Recognition of a lipoyl-binding domain by an antibody Fv

A phenylalanine on a β-strand, set among valines and acidic side chains, is the landmark of this binding site. The target is the lipoyl-binding domain of the probable glycine cleavage system H protein from Natronomonas pharaonis, and the binder is an antibody Fv. All structures and binding changes described here are computational predictions, not measurements.

Target sequence: VVRVGITDFAQDELGDIVFVELPSVGDRIEHEAEFGVIESIKAVSDLYAPVSGEVVAVNDDLEDAPELVNDDPFGDGWLLEVE

Starting Fv: VH: QVQLVQSGAEVKKPGASVKVSCKASGYTSTNLFIHWVRQAPGQGLEWMGWILFHSGITNYAQKVQGRVTMTADTSTSTAYMDLRSLRSDDTAVYYCARRNKGIWLDVWGQGTTVTVSS VL: DIVMTQTPLSLSVTPGQPASISCKSSQSLQSKFGRKRVYWYLQKPGQPPQLLIYEVSNRFSGVPDRFSGSGSGTDFTLKISRVEAEDVGIYYCMQAFALPPTFGQGTKVEIK

The predicted pose of the binder on its target:
Amino acid sequence: VVRVGITDFAQDELGDIVFVELPSVGDRIEHEAEFGVIESIKAVSDLYAPVSGEVVAVNDDLEDAPELVNDDPFGDGWLLEVE
Amino acid sequence: QVQLVQSGAEVKKPGASVKVSCKASGYTSTNLFIHWVRQAPGQGLEWMGWILFHSGITNYAQKVQGRVTMTADTSTSTAYMDLRSLRSDDTAVYYCARRNKGIWLDVWGQGTTVTVSS
Amino acid sequence: DIVMTQTPLSLSVTPGQPASISCKSSQSLQSKFGRKRVYWYLQKPGQPPQLLIYEVSNRFSGVPDRFSGSGSGTDFTLKISRVEAEDVGIYYCMQAFALPPTFGQGTKVEIK
Repeated sequence: VVRVGITDFAQDELGDIVFVELPSVGDRIEHEAEFGVIESIKAVSDLYAPVSGEVVAVNDDLEDAPELVNDDPFGDGWLLEVE
Repeated sequence: QVQLVQSGAEVKKPGASVKVSCKASGYTSTNLFIHWVRQAPGQGLEWMGWILFHSGITNYAQKVQGRVTMTADTSTSTAYMDLRSLRSDDTAVYYCARRNKGIWLDVWGQGTTVTVSS
Repeated sequence: DIVMTQTPLSLSVTPGQPASISCKSSQSLQSKFGRKRVYWYLQKPGQPPQLLIYEVSNRFSGVPDRFSGSGSGTDFTLKISRVEAEDVGIYYCMQAFALPPTFGQGTKVEIK
């Protein structure tokens, strides 16, 4: 199981995060393909999968607290988990 | 079921300000976007900005940046749009509308007519 | 800003006949994941706009199946398979693919 979050490069460019759109548990994502959307006050960007696999968990806190993606990317700001 | 109810029509002089209210009912989410869109007489729709209701984060259209303030009062479930230094070309119907995740502007208020005349 | 250009600007249709409205964007709205951020609204006389189609091709709840949306890249279309009297009004496309969101200039549909 691999936990996926946002990279420092993407973090620097995003500004305040206001919405995150993620796949559902059971969906499959593919290495280097788009899997979701991240929105900030500056821009709307695609999220690219760092690995291939099946989504086994999604961070439900991001619906109400999307800022965690940028504010705590290696802790509470995780996006999804993949097998 | 979400409804948005706006304050009544306003008549203003150039240089004045107007504050339009938008009361949300039937809504419980903490991540509610309220957008403001205006329509000048005989013209199309113009996006003015949005506010995240519970956090107060805003994003304003460049054309009105510096003249607009959007706020929200969570205790009364009401969003506000305050437009200052009014000009005659601010005469329009002002709408609030919500965004439901990827479904943008699915519920609209009834509109508030603001007339700016010298 | 992304410009959305609608054609035609005005359409007069015999009841029961089809109608088609084009919306072209000034830049590609293409995304591999399907970030499908094109929307269609109808503003009936004296009413606020109402959502018809979200994310290019999905009918909103309660919208009759005579309405359909399609498109990709820069070219998007709203079709009404059989126009009825209640379909009179101004149709707008909107993109939310990039900030700021922008509307087309509108297409007025009338019954003749």

Binder residues are labelled VH or VL and numbered sequentially along each chain, not by an antibody convention. Each candidate is compared with the baseline, the best design up to that point, which is initially the starting Fv.

1. VH F33→V changes a CDR-H1 residue whose ring rests against target V18. The candidate is predicted to bind far worse, and no reliable bound arrangement emerges. Valine is still hydrophobic but much shorter, so the reach and broad face of the ring probably matter here.

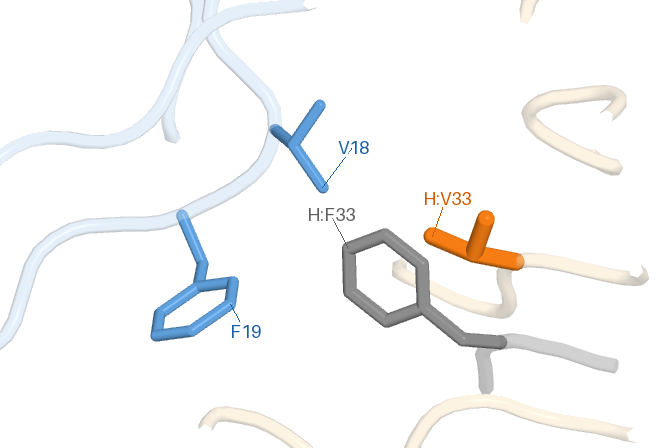
VH F33→V near target V18 and F19, with the old side chain in gray, the new one in orange and target residues in blue. Each close-up shows one of several predicted models, with close polar atoms joined by dashes; the description keeps to bonds found in a majority of the models.

2. VH N31→R replaces a CDR-H1 asparagine that hydrogen-bonds to the backbone of target E63. Predicted binding is essentially unchanged. The arginine bonds to the backbone of target V18 and E63 and lies against E63 and P66, while VH L52 loses its contact with V18. The gains and the loss may cancel, and the asparagine stays.

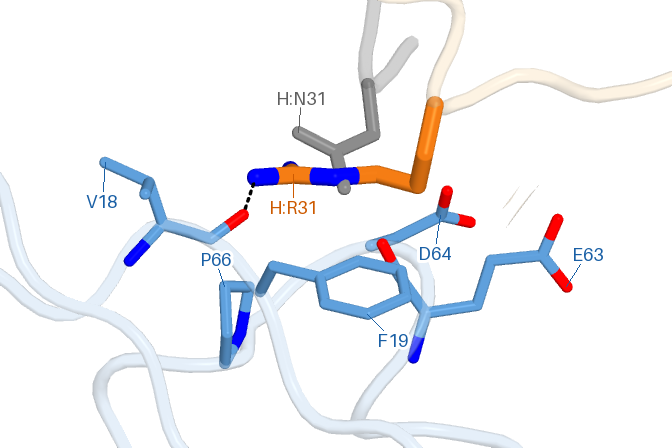
VH N31→R with target V18, F19, E63, D64 and P66.

3. VH T30→Y alters the neighbouring CDR-H1 residue, a hydrogen-bond partner of target D64. The modelled interface holds level, and the substitution is not kept. Tyrosine leans on D64 in place of the hydrogen bond, and VH N31 gains a bond to the backbone of target V18, apparently an even exchange.

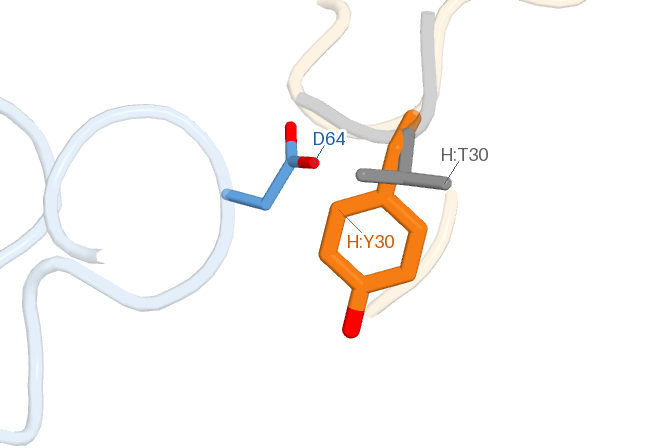
VH T30→Y beside target D64.

4. VL R35→L replaces a CDR-L1 arginine that lies across target V37 and V44 and forms a salt bridge with D46. The modelled interface deteriorates, and the position of the Fv becomes uncertain. Leucine could suit the valines but cannot pair with a carboxylate, which is the likely cost.

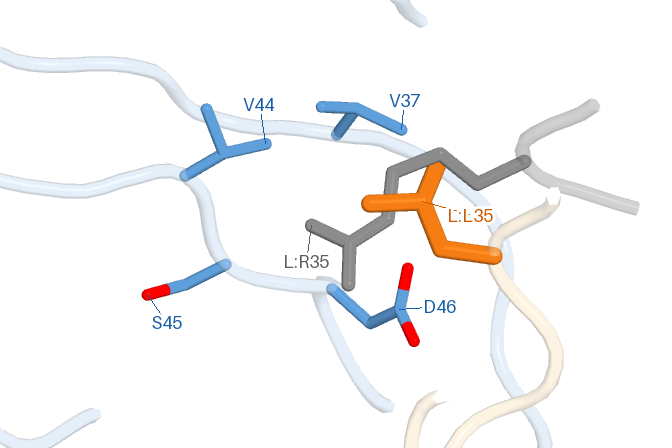
VL R35→L with target V37, V44, S45 and D46.

5. VH N31→W puts an indole in place of the small amide that bonds to the backbone of target E63. This candidate is predicted to bind worse, and its contacts cannot be assigned with confidence. Since the long but flexible arginine is tolerated here, rigid bulk may be the difficulty.

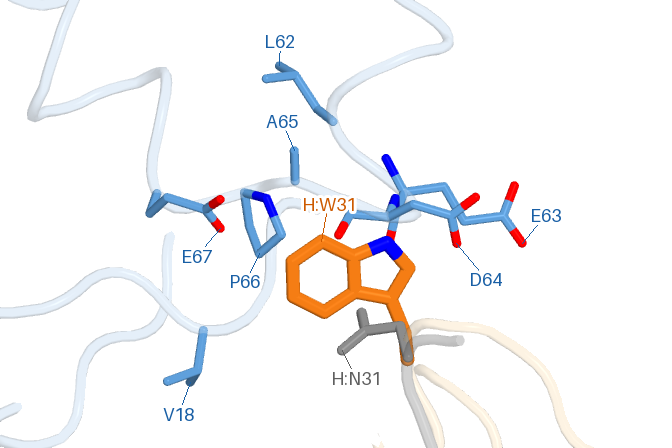
VH N31→W laid onto the baseline pose, near target V18, E63, D64 and P66.

6. VL R37→H changes the CDR-L1 arginine that forms salt bridges with target E21 and E39. The modelled interface deteriorates sharply, leaving no dependable pose. Histidine is shorter and mostly uncharged at neutral pH, so it probably leaves these glutamates without adequate compensation.

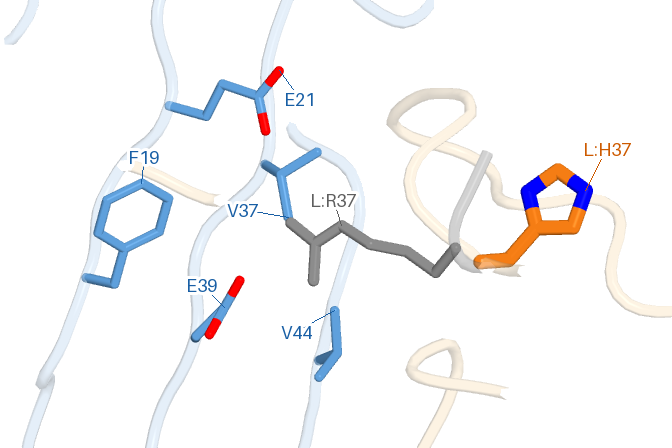
VL R37→H laid onto the baseline pose, near target F19, E21 and E39.

7. VL R35→S sets a small hydroxyl side chain where arginine meets target V37, V44 and D46. The Fv is predicted to bind worse. No trustworthy structure shows why, but serine has neither the length to cover the valines nor a charge to offer the aspartate.

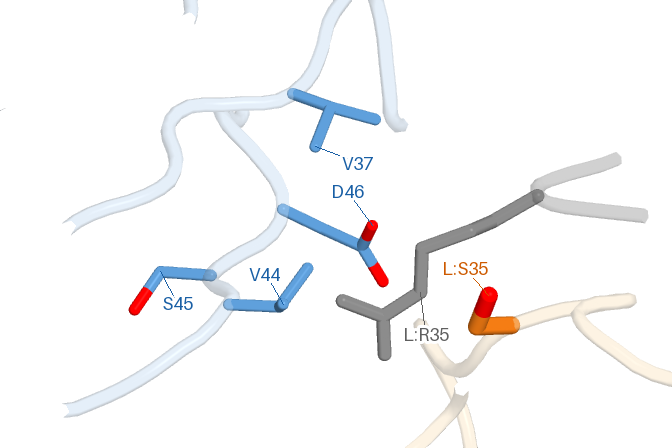
VL R35→S with target V37, V44, S45 and D46.

8. VL R35→E reverses the charge of the same residue, the partner of target D46 and neighbour of V37 and V44. The candidate is predicted to bind far worse and cannot be placed reliably. The penalty exceeds that for leucine or serine, which suggests repulsion from D46 on top of the lost salt bridge.

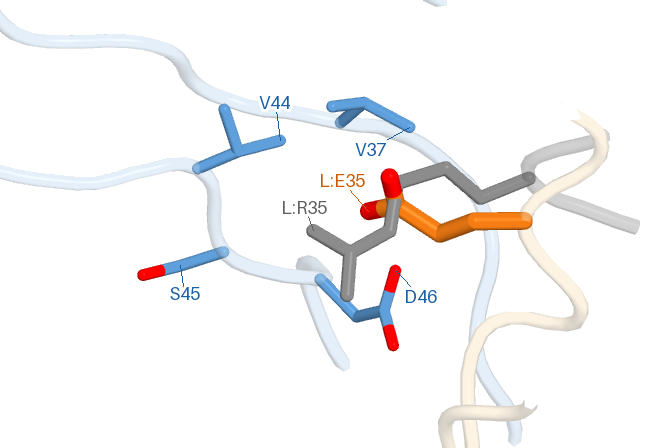
VL R35→E laid onto the baseline pose, near target V37, V44 and D46.

9. VL R35→I offers a branched hydrocarbon in place of the arginine spanning target V37, V44 and D46. The modelled interface deteriorates, with no well-defined pose. Isoleucine fares like leucine and serine, so hydrophobicity seems unable to make up for the positive charge.

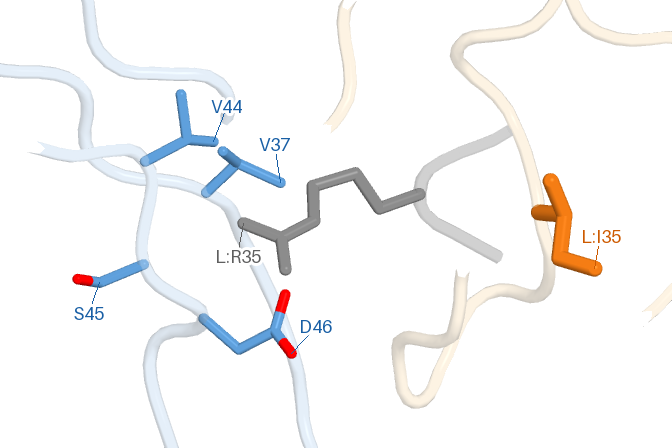
VL R35→I laid onto the baseline pose, near target V37, V44 and D46.

10. VH S55→R lengthens a CDR-H2 residue that has no consistent contact with the target. The candidate is predicted to bind better and becomes the baseline. The arginine lies against target E67, forms a salt bridge with it and hydrogen-bonds to the backbone of I17, so the gain plausibly comes from partners beyond the reach of serine. CDR-H1 also adjusts: VH S29 replaces VH T30 in bonding to target D64, while VH N31 settles against D64 and switches from the backbone of E63 to that of V18.

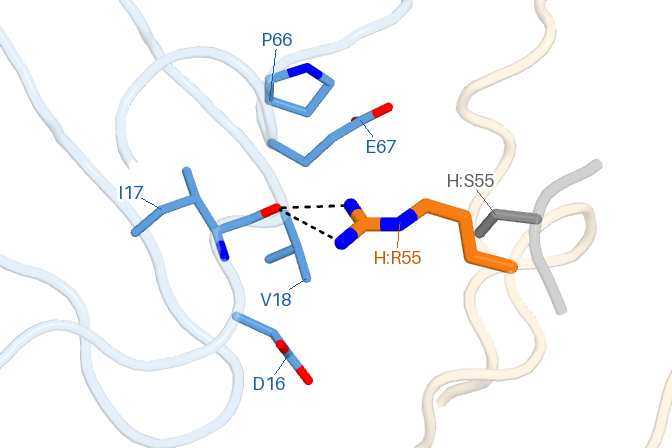
VH S55→R with target D16, I17, V18, P66 and E67.

11. VL K32→Q removes the charge from a CDR-L1 residue whose backbone hydrogen-bonds to target E34. Predicted binding stays about the same, and lysine is retained. Glutamine makes the same bond, as expected of a main-chain interaction that depends little on the side chain.

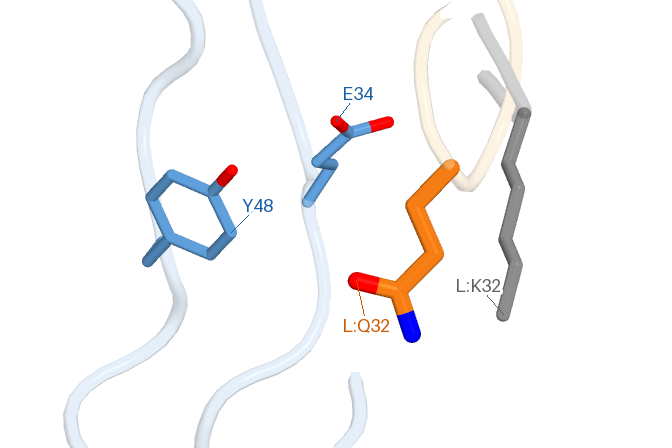
VL K32→Q near target E34 and Y48, with the baseline laid onto the new pose.

12. VL R37→F exchanges the arginine paired with target E21 and E39 for a nonpolar ring. The Fv is predicted to bind far worse, and its placement is unresolved. As with histidine, the likely cause is the loss of a long cation at an acidic spot, where VL E55 also lies close to target E21.

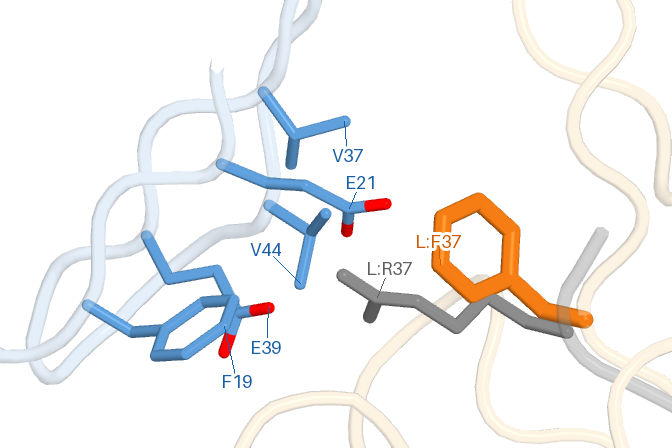
VL R37→F laid onto the baseline pose, near target F19, E21 and E39.

13. VH G102→R adds a side chain to a CDR-H3 position that only grazes target F19. The modelled interface improves, and the substitution joins VH R55 in the baseline. The arginine runs along target F19 and E21 and forms a salt bridge with the latter. Its hydrocarbon stem and charged tip appear well matched to a ring beside a carboxylate.

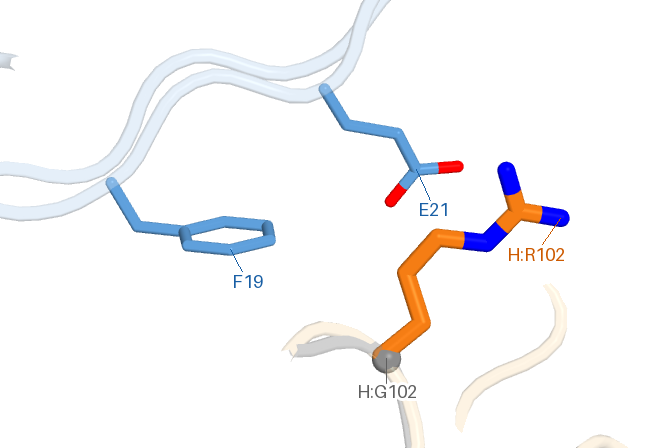
VH G102→R with target F19 and E21.

14. VH S29→E introduces an acid at the CDR-H1 position that now hydrogen-bonds to target D64. There is no appreciable change in predicted binding, and serine stays. The glutamate finds no lasting partner on the target, which suggests that the serine's bond contributes little.

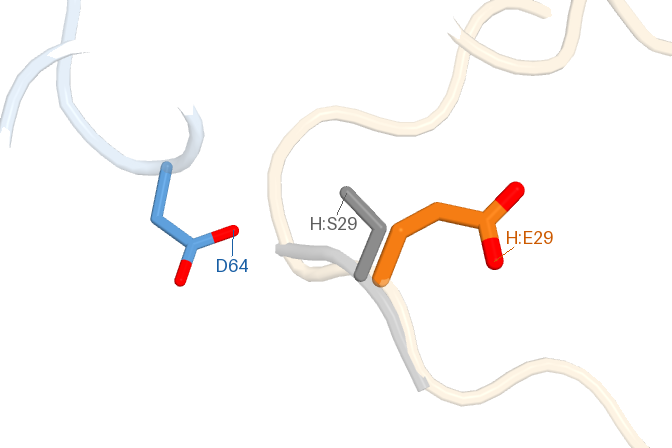
VH S29→E near target D64.

15. VH R99→W replaces a CDR-H3 arginine that rests on target F19 and forms a salt bridge with E39. The modelled interface deteriorates severely, and no credible pose is obtained. Tryptophan could in principle stack on F19, but it cannot balance the charge of E39 and may be too broad for the space.

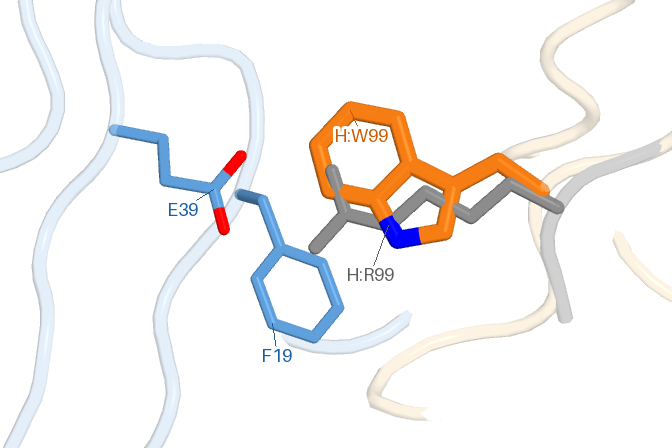
VH R99→W laid onto the baseline pose, near target F19 and E39.

16. VH T30→K places a cation at a position that, in this baseline, only brushes target D64. The candidate is predicted to bind about as well and is not carried forward. Lysine lies against D64 without forming a salt bridge, and VH S29 loses its bond to that residue. Mere proximity to an acid seems insufficient to reward a positive charge.

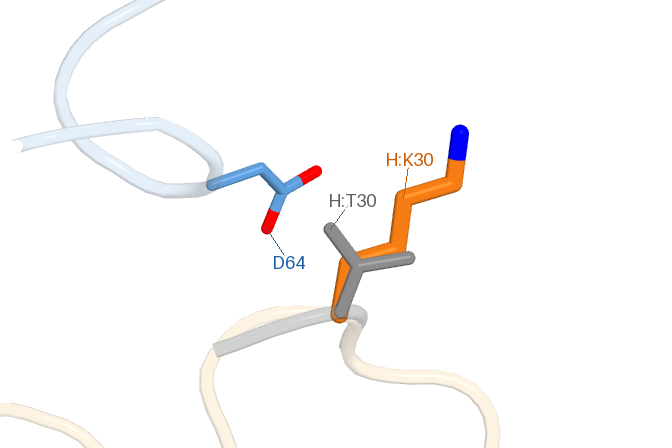
VH T30→K beside target D64.

17. VH R55→Q substitutes a neutral amide for the CDR-H2 arginine that engages target E67 and the backbone of I17. This Fv is predicted to bind far worse. Glutamine makes only glancing contact with target D64; VH S29 also loses its bond to D64, and VH N31 its packing against D64 and P66. Together with the serine comparison, this suggests that the position needs both reach and charge, and that arginine may help to seat CDR-H1.

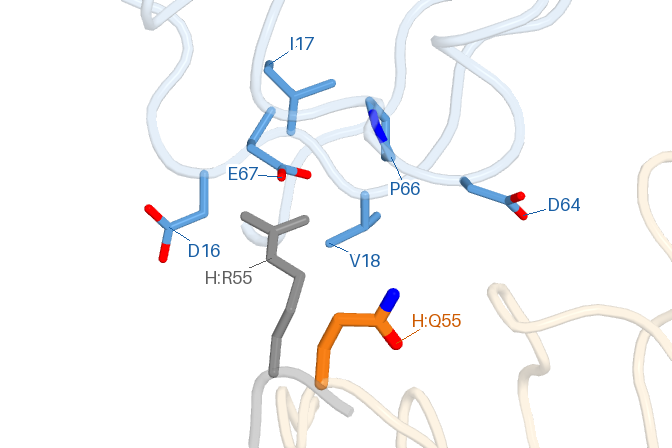
VH R55→Q with target I17, D64, P66 and E67.

18. VL G34→R changes a CDR-L1 glycine in marginal contact with target E34. The modelled interface improves, and the substitution is kept. The new arginine covers target V37 and V44 and forms a salt bridge with D46, while VL R35 gives up its contacts with V37 and D46. VL S31 gains a hydrogen bond to target D46, and VL K32 and VL F33 gain packing against target E34 and G36, respectively. Because the salt bridge simply changes hands, the benefit may come from a closer fit of the whole loop.

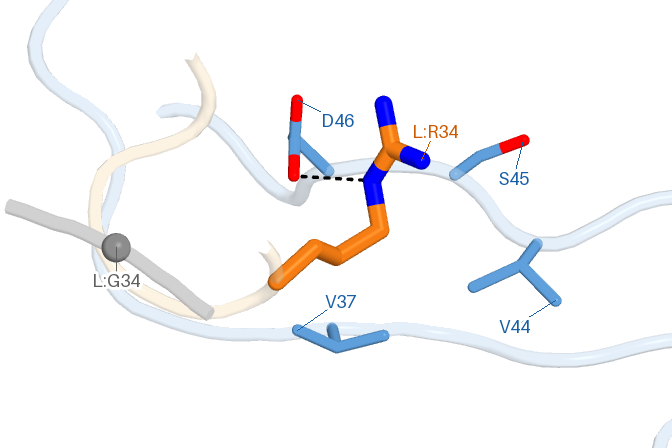
VL G34→R near target V37, V44 and D46, with the previous baseline laid onto the new pose.

The best design overall carries VH S55→R, VH G102→R and VL G34→R. It is predicted to bind far better than the starting Fv, and its interface is modelled with confidence.

Final Fv: VH: QVQLVQSGAEVKKPGASVKVSCKASGYTSTNLFIHWVRQAPGQGLEWMGWILFHRGITNYAQKVQGRVTMTADTSTSTAYMDLRSLRSDDTAVYYCARRNKRIWLDVWGQGTTVTVSS VL: DIVMTQTPLSLSVTPGQPASISCKSSQSLQSKFRRKRVYWYLQKPGQPPQLLIYEVSNRFSGVPDRFSGSGSGTDFTLKISRVEAEDVGIYYCMQAFALPPTFGQGTKVEIK

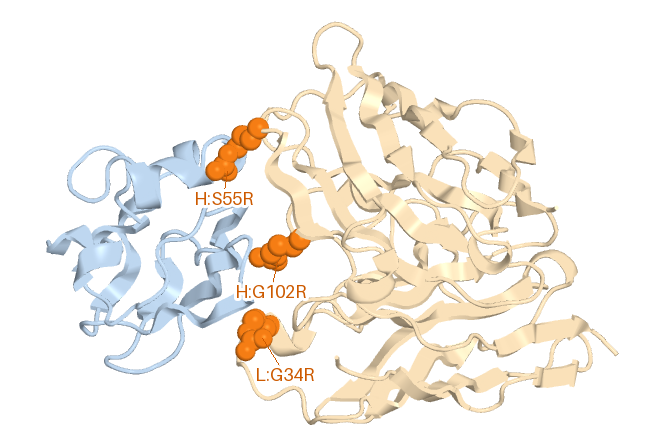
The final complex, with the target in pale blue, the binder in pale orange and the side chains that differ from the start as orange spheres.

For this target, the predictions favour long, positively charged side chains that reach particular carboxylates, often while lying across nonpolar surface. VH R99 and VH R102 both rest on target F19 and pair with E39 and E21, the glutamates that VL R37 also engages. VH R55 serves target E67. The target patch of V37, V44 and D46 favours an arginine from CDR-L1, supplied first by VL R35 and finally by VL R34; whether VL R35 still matters after that handover is untested. Target V18 sits against a hydrophobic group of VH F33, W50 and L52, with the aromatic ring strongly preferred to valine at VH 33.

The predictions disfavour replacing the paired arginines with neutral or aromatic residues, placing an acid opposite target D46, and putting a rigid, bulky ring at VH 31. VH 29, VH 30 and VL 32 tolerate the substitutions tried but gain nothing from them. Added positive charge is favoured where it forms a salt bridge and packs along the way, and makes little difference at VH 30 or VH 31, where no such bridge forms.